The target is S-adenosylmethionine decarboxylase proenzyme from the DPANN group, possibly a single domain of it.

Target sequence: MKNSNSPATGYHLIAELHGCPKELLEKVDILKEILMGSAKDAGFDIVNDAFYQFEPVGATGVVVLSASHISAHTWPEFNYVALDIYSCGGAERAKKAFDLCVKRFKSKKFEVKEVLRFR

Starting minibinder: SIEEAIEAFLEEGIDDEDAIVVLAAYLFEKNGGNVTLDLDELGFESYEDYALQLMEEDPDFAEFYYEYFRQ

A model of the two together, with the target as the first chain:
């Protein structure tokens, strides 16, 4: 049995970001700057990343963190970002990274739910 | 005092990034882990503006905000 004082092993935020200006969602370089910057500023250690530029616009990417990951997929034509953040180290850094993404994507409407993993 | 701090927030404003963080934390606690917030539907231009109004209207939020950063 796991240590009774441990936080949940996996904390997963699944988010819908709406009302994001399309110019922030079109180019992979901007997506990468937002995701990696938000992860770093939330206190995560970045280990690796993979990003892909869609044509003519739109991008997807995953940032591998020491005990976590963040991914996003953009639809500029709908002003929308599908965002997920998985953390093995507790909820606080994941919530912070989410909040930074909401701000940096300039989202005017968000929906987010938490899912506890390996409970 | 908490009253003096709340007055200062109302007079001087608060950081929009802090507003996002505390709003999300408060709504998570209140709603059990499912949060939706839509600034346009609420009629606000920023998270700061919404949080400041909520501080005036919801004493529980005002106290939650005050205590959130005092750790």
């Amino acid at each position: 049995m796991k240590n009774s004082n441990s936080p949940a092993t996996g904390y997963h935020l699944i988010a819908e970001l709406h009302g994001c200006p399309k110019e922030l969602l079109e180019k992979v370089d901007i997506l990468k700057e937002i995701l990696m910057g938000s992860a770093k500023d939330a206190g995560f250690d970045i280990v690796n990343d993979a990003f892909y530029q869609f044509e003519p616009v739109g991008a997807t990417g995953v940032v591998v963190l020491s005990a976590s990951h963040i991914s996003a997929h953009t639809w500029p034509e709908f002003n929308y970002v599908a965002l997920d953040i998985y953390s093995c180290g507790g909820a606080e850094r994941a919530k912070k990274a989410f909040d930074l993404c909401v701000k940096r994507f300039k989202s005017k409407k968000f929906e987010v739910k938490e899912v506890l993993r390996f409970r | 005092s908490i009253e003096e701090a709340i007055e200062a927030f109302l007079e001087e404003g608060i950081d929009d990034e802090d507003a996002i963080v505390v709003l999300a934390a408060y709504l998570f606690e209140k709603n059990g882990g499912n949060v939706t917030l839509d600034l346009d539907e609420l009629g606000f231009e920023s998270y700061e503006d919404y949080a400041l109004q909520l501080m005036e209207e919801d004493p529980d939020f005002a106290e939650f905000y005050y205590e959130y950063f005092r750790q």

The structures and binding effects described here may be plausible, but all are computed and none is measured.

## Mutant 1: D38S, L39R

Changing D38S and L39R together is predicted to be harmful. In the starting design, binder D38 ends the strand and lies against target K109, while L39, in the following loop, forms a backbone hydrogen bond with target K108. The mutant has no reliable docked position. Removing an acid and adding a base beside these lysines may create repulsion. The starting design remains the running best.

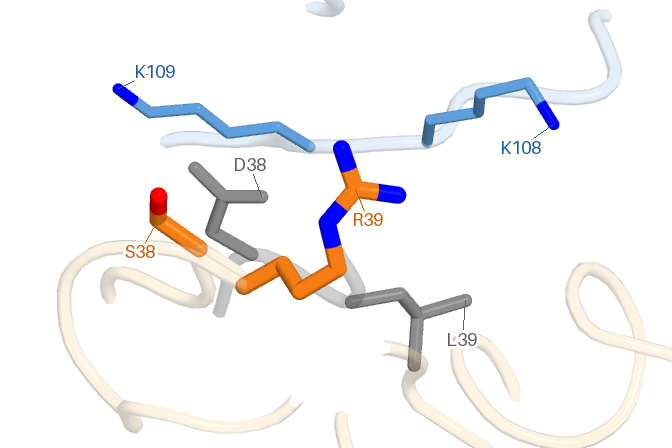
D38S and L39R near target K108 and K109, with old side chains gray, new ones orange and target residues blue. In every panel, a dashed line is a polar contact in that particular model; the description keeps to bonds found in a majority of the models.

## Mutant 2: E17I, I20R, Y47T

With E17I, I20R and Y47T, the design is inferior by the score. Binder E17 and I20, on helix 2, both meet target K103, and E17 also touches L100. Binder Y47, on helix 3, covers target V102 and F110 and hydrogen-bonds to the S107 backbone. The mutant cannot be placed with confidence. Arginine may repel K103, and threonine is probably too short to replace the tyrosine.

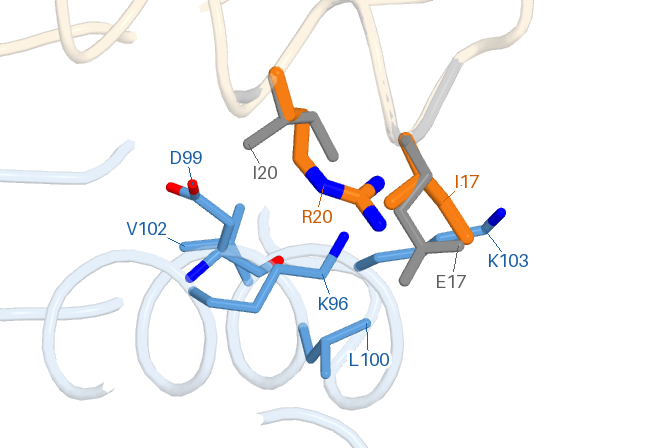
I20R and E17I, overlaid on the earlier pose, with target D99, L100, V102 and K103.

## Mutant 3: N34W, L39K, Y47M

The combination N34W, L39K and Y47M is predicted to be harmful. Binder N34, on the strand, only grazes target V112 and K113, so it has little contact to lose. No dependable complex emerges. Plausible causes include the bulk of tryptophan, a positive charge near target K108, and the loss of the ring and hydroxyl at binder position 47.

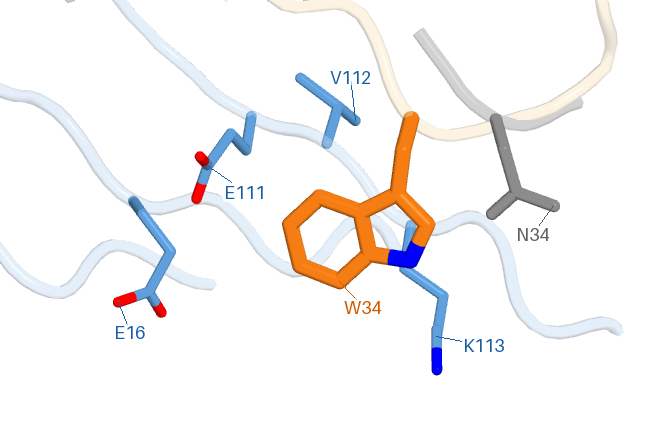
N34W beside target E111, V112 and K113.

## Mutant 4: T36V, L37V

T36V with L37V is predicted to be harmless, with no clear gain. Binder V36 rests against target E111 as threonine does, and V37 keeps both the backbone hydrogen bond and the side-chain contact with target F110. Neighboring binder V35 loses touch with F110. Valine suits strands, which may explain the tolerance. The running best is unchanged.

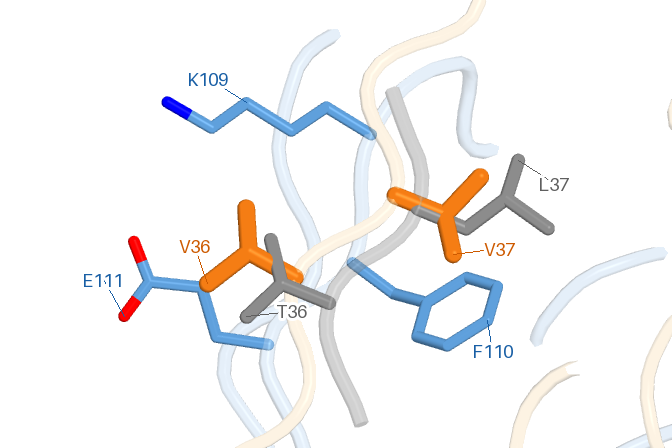
L37V and T36V along target K109, F110 and E111.

## Mutant 5: D38E, L39D

The mutant carrying D38E and L39D is inferior by the score. Acids might seem well matched to target K108 and K109, which these binder positions contact, yet the docking becomes uncertain. Charge pairing alone is evidently not enough. Position 39 has now taken either charge in inferior mutants, hinting that its hydrophobic leucine matters.

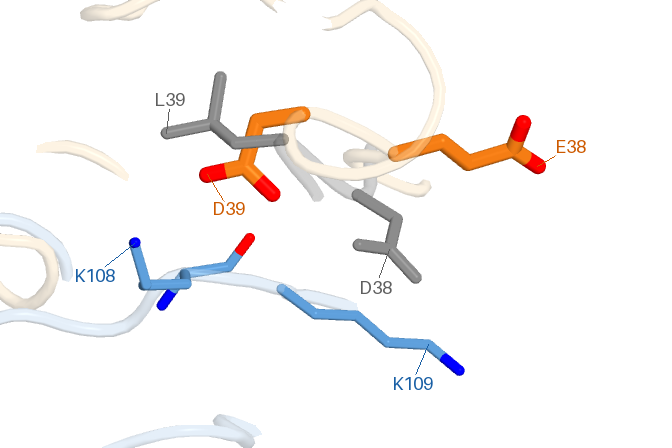
D38E and L39D, overlaid on the earlier pose, near target K108 and K109.

## Mutant 6: E17K, D40F

Pairing E17K with D40F is predicted to be harmful. In the running best, binder E17 lies against target L100 and K103, and loop residue D40 just brushes target K108. The mutant yields no trustworthy placement. Both changes remove an acid near a target lysine, and phenylalanine might also disturb the loop, but their effects cannot be separated.

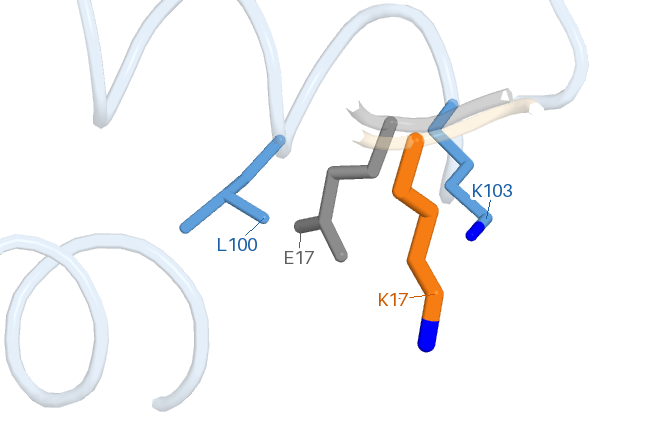
E17K, overlaid on the earlier pose, beside target L100 and K103.

## Mutant 7: N34M, L37Q, L39R

By the score, the design with N34M, L37Q and L39R is inferior. Binder N34 has only marginal contact, but L37 sits against target F110, and L37 and L39 both help pair the backbones. No convincing binding position remains. Polar glutamine is probably a poor neighbor for the F110 ring, and arginine again puts positive charge near target K108.

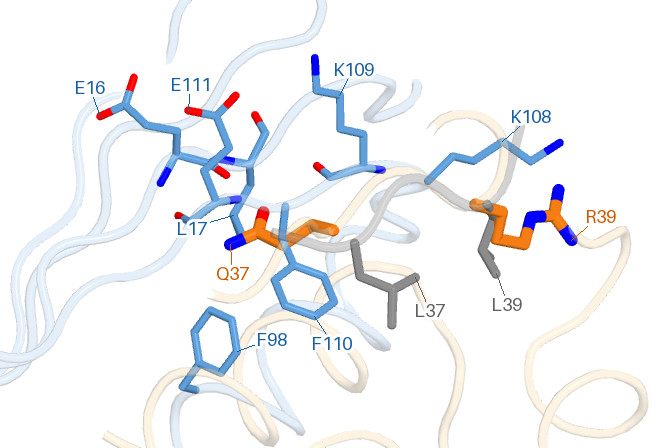
L37Q and L39R, overlaid on the earlier pose, with target F98, K108, K109 and F110.

## Mutant 8: V21H, Y47I

V21H and Y47I together are predicted to be harmful. Binder V21, on helix 2, touches target D99, while Y47 spans target V102, F110 and the S107 backbone. The mutant's placement is unreliable. Histidine may crowd the facing helices, and isoleucine, although hydrophobic, has neither the reach nor the hydroxyl of tyrosine.

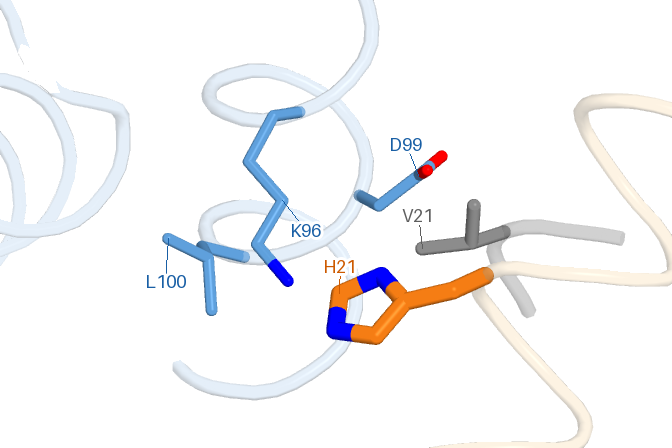
V21H facing target K96, D99 and L100.

## Mutant 9: V35A, T36V, L37V

V35A, T36V and L37V make the design far superior by the score. Binder A35 gives up valine's side-chain contacts with target F110 and V112 but keeps the backbone hydrogen bond to V112. Binder V36 and V37 preserve their contacts with target E111 and F110. Elsewhere, binder F28 trades target K95 for K113, and binder L39 settles against target K108.

Mutant 4 has the same two valines without a gain, so V35A makes the difference in this background. A smaller side chain may let the strand sit more comfortably against the target. All three changes enter the running best.

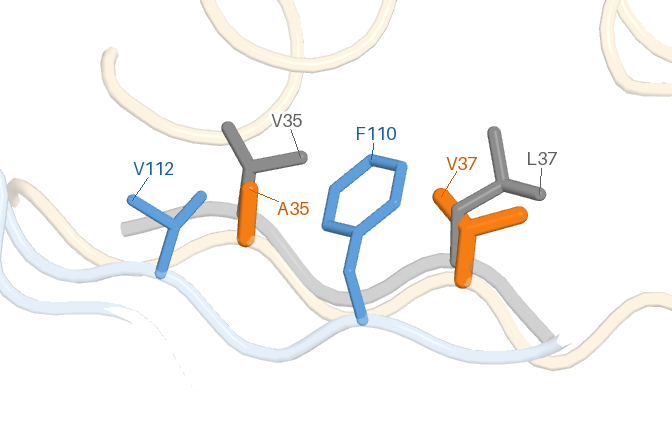
L37V and V35A against target F110 and V112.

## Mutant 10: A25D, N34I

Adding A25D and N34I is predicted to be helpful. Binder A25, on helix 2, has no lasting target contact, whereas aspartate reaches target K95 and forms a salt bridge, though it also approaches the like-charged target E114. Binder I34 only skims target V112 and K113, much as asparagine does. The salt bridge is an appealing explanation, but isoleucine's preference for strands could also contribute. Both changes are kept.

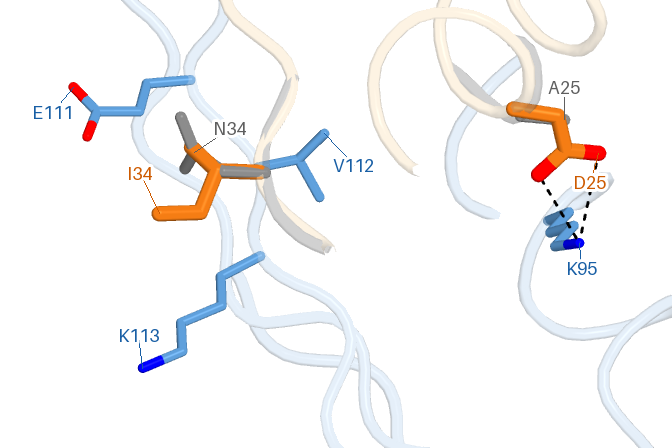
N34I and A25D with target K95, E111, V112 and K113.

## Mutant 11: E17K, I20V

E17K plus I20V is level with the running best by the score. In that design, binder E17 bridges to target K96 and touches K103, but sits near the like-charged D99. Lysine makes no persistent contact. Binder V20 keeps target F98, D99, V102 and F110 while losing K103.

Binder D16 also loses its salt bridge with target K103, and binder D18 gains one with K96, at the cost of nearing D99. This exchange may offset the losses, and E17 appears dispensable here. Neither change is kept.

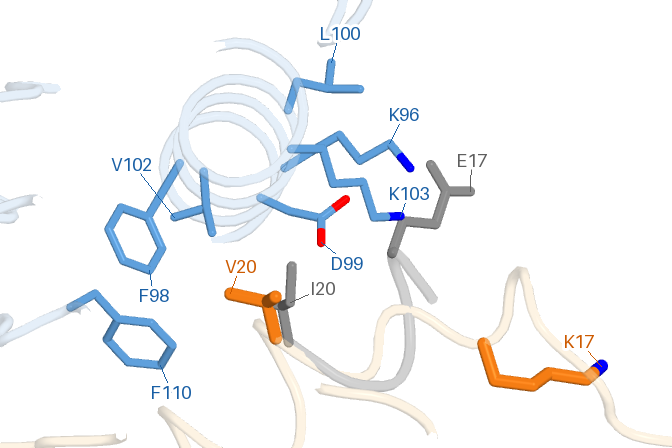
I20V and E17K facing target K96, F98, D99, V102, K103 and F110.

## Mutant 12: D25A, A35N, D40H

The set D25A, A35N and D40H is predicted to be very harmful. It removes the binder acid that bridges to target K95, enlarges the strand residue bonded to target V112, and replaces the acid that grazes target K108. The complex can no longer be modelled with confidence. Earlier designs dock with alanine at 25, so that reversal is unlikely to be the whole cause. Polar asparagine may fit badly beside target F110 and V112.

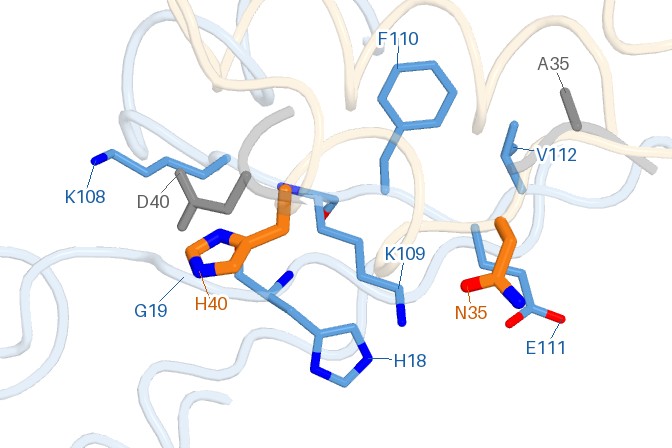
A35N and D40H, overlaid on the earlier pose, with target K108, F110 and V112.

## Mutant 13: V21S, A24T

With V21S and A24T on helix 2, the mutant is superior by the score. Binder V21 leans on target K95 and D99, whereas serine hydrogen-bonds to D99, plausibly a better match for a carboxylate. Binder T24 lightly touches target F98, F110 and V112, where alanine has no regular contact.

Binder I34 now rests against target K113, and binder D25 no longer sits close to target E114. Against these gains, binder D16 loses its salt bridge to target K103 and binder I20 loses target F98. Both changes join the running best, and their separate contributions are unknown.

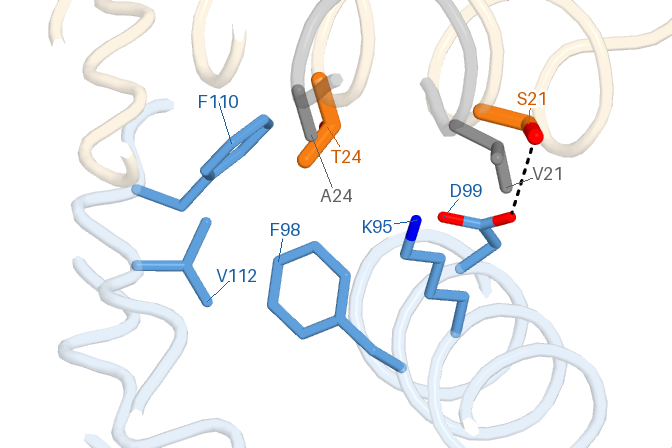
V21S and A24T with target K95, F98, D99, F110 and V112.

## Mutant 14: S1N, I2V, Y68F

S1N, I2V and Y68F are predicted to be harmless as a group, and bring no advantage. They lie near the binder's two ends, where neither the old nor the new residues make sustained contact with the target. The running best stands.

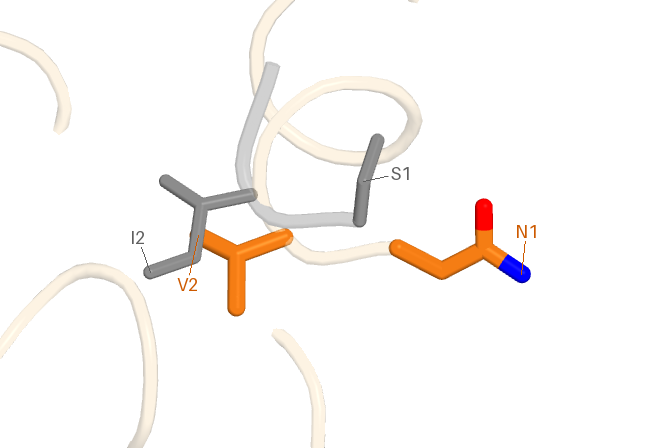
S1N and I2V, with no target residue near enough to draw.

## Mutant 15: E17D, F28L, Y47K

Combining E17D, F28L and Y47K leaves the design far inferior by the score. Binder D17 keeps the salt bridge that E17 now makes with target K103, but loses D99 and L100. Binder F28 spreads across target L13, V112, K113 and E114, while leucine reaches only E114. Binder K47 still touches target F110 but loses V102 and the hydrogen bond to S107.

Binder I20 also loses target F110 and L39 its side-chain contact with K108, although T24 presses closer to F98. Losing both aromatic rings probably leaves much hydrophobic surface uncovered.

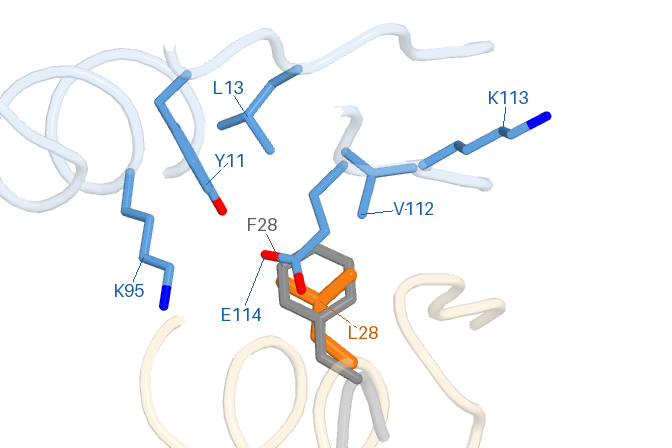
F28L with target L13, V112, K113 and E114.

## Mutant 16: A8L, L23M

A8L with L23M is predicted to be harmful. These positions, on binder helices 1 and 2, have no stable target contact before or after, so the interface contacts do not explain the result. Altered packing within the binder is one possibility.

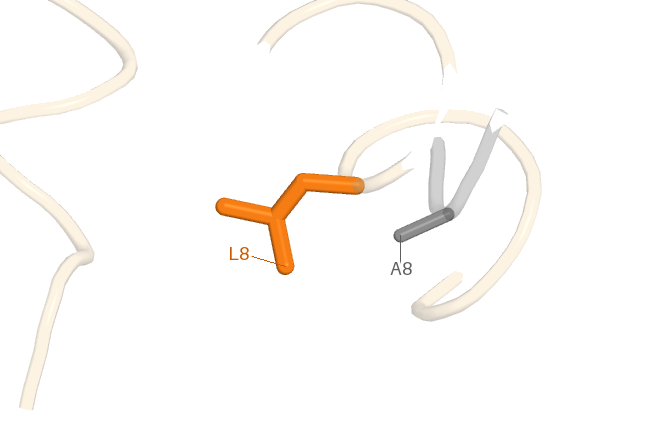
A8L, with no target residue within drawing range.

## Mutant 17: A8I, D40E

By the score, A8I with D40E is neither superior nor inferior. Binder position 8 stays clear of the target, and E40 keeps the same negative charge and faint contact with target K108 as aspartate. A larger residue at 8 is therefore not always costly. The changes are not adopted.

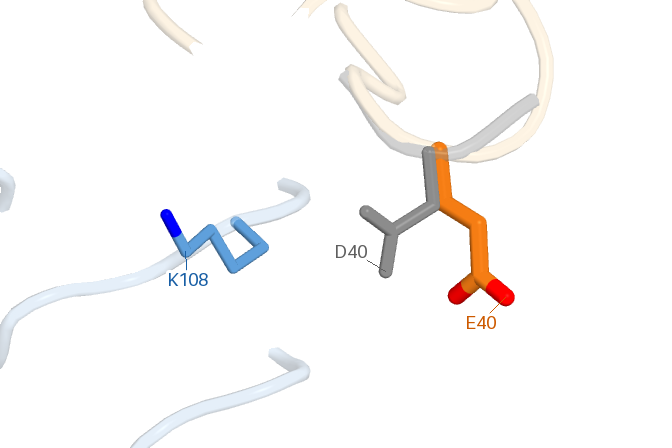
D40E near target K108.

## Mutant 18: K30N, V37I

K30N and V37I are predicted to be harmless, without improving the design. Binder position 30, on helix 2, makes no consistent target contact with either residue. Binder I37 retains the backbone hydrogen bond and side-chain contact with target F110, so this site appears to accept leucine, valine or isoleucine. The running best stays the same.

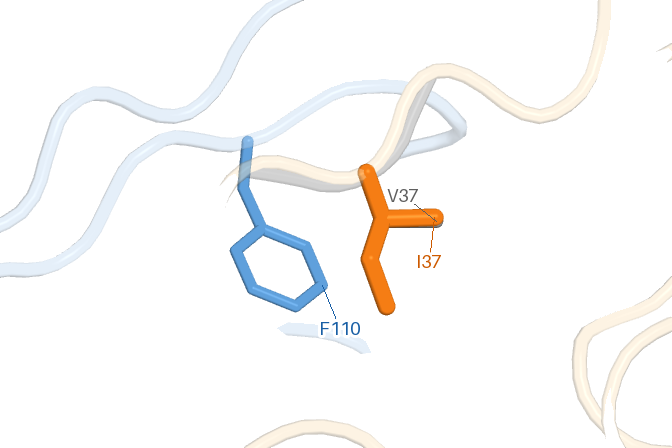
V37I against target F110.

## The best design

Mutant 13 is the best overall, far superior to the start by the score and with a confidently predicted interface. It carries V21S, A24T, A25D, N34I, V35A, T36V and L37V.

Its sequence: SIEEAIEAFLEEGIDDEDAISVLTDYLFEKNGGIAVVDLDELGFESYEDYALQLMEEDPDFAEFYYEYFRQ

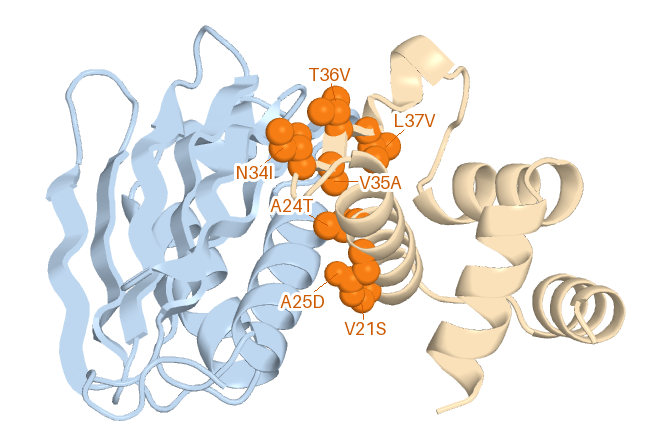
The whole complex, with the target pale blue, the binder pale orange and side chains that differ from the start as orange spheres.

## What this target wants

The predictions favor a binder strand paired with the target's edge strand, through backbone hydrogen bonds from binder G33, A35, V37 and L39 to target E114, V112, F110 and K108. Position 35 does best with small alanine, and 37 suits a branched hydrophobic residue. Leucine is the safest choice at 39.

Around the strand, the models favor covering the target's hydrophobic surface, with binder F28 over target L13 and V112, and binder I20 and Y47 over target V102 and F110. Y47 also supplies a hydrogen bond to the target S107 backbone. Polar partners complete the best design: binder S21 meets target D99, and binder D25, D38 and the more dispensable E17 bridge to target K95, K109 and K103.

The predictions argue against a charge at binder position 39, polar residues at 35 or 37, arginine at 20, and replacing the aromatic rings at 28 and 47. Each of these appears only alongside other changes, so the individual warnings are inferences.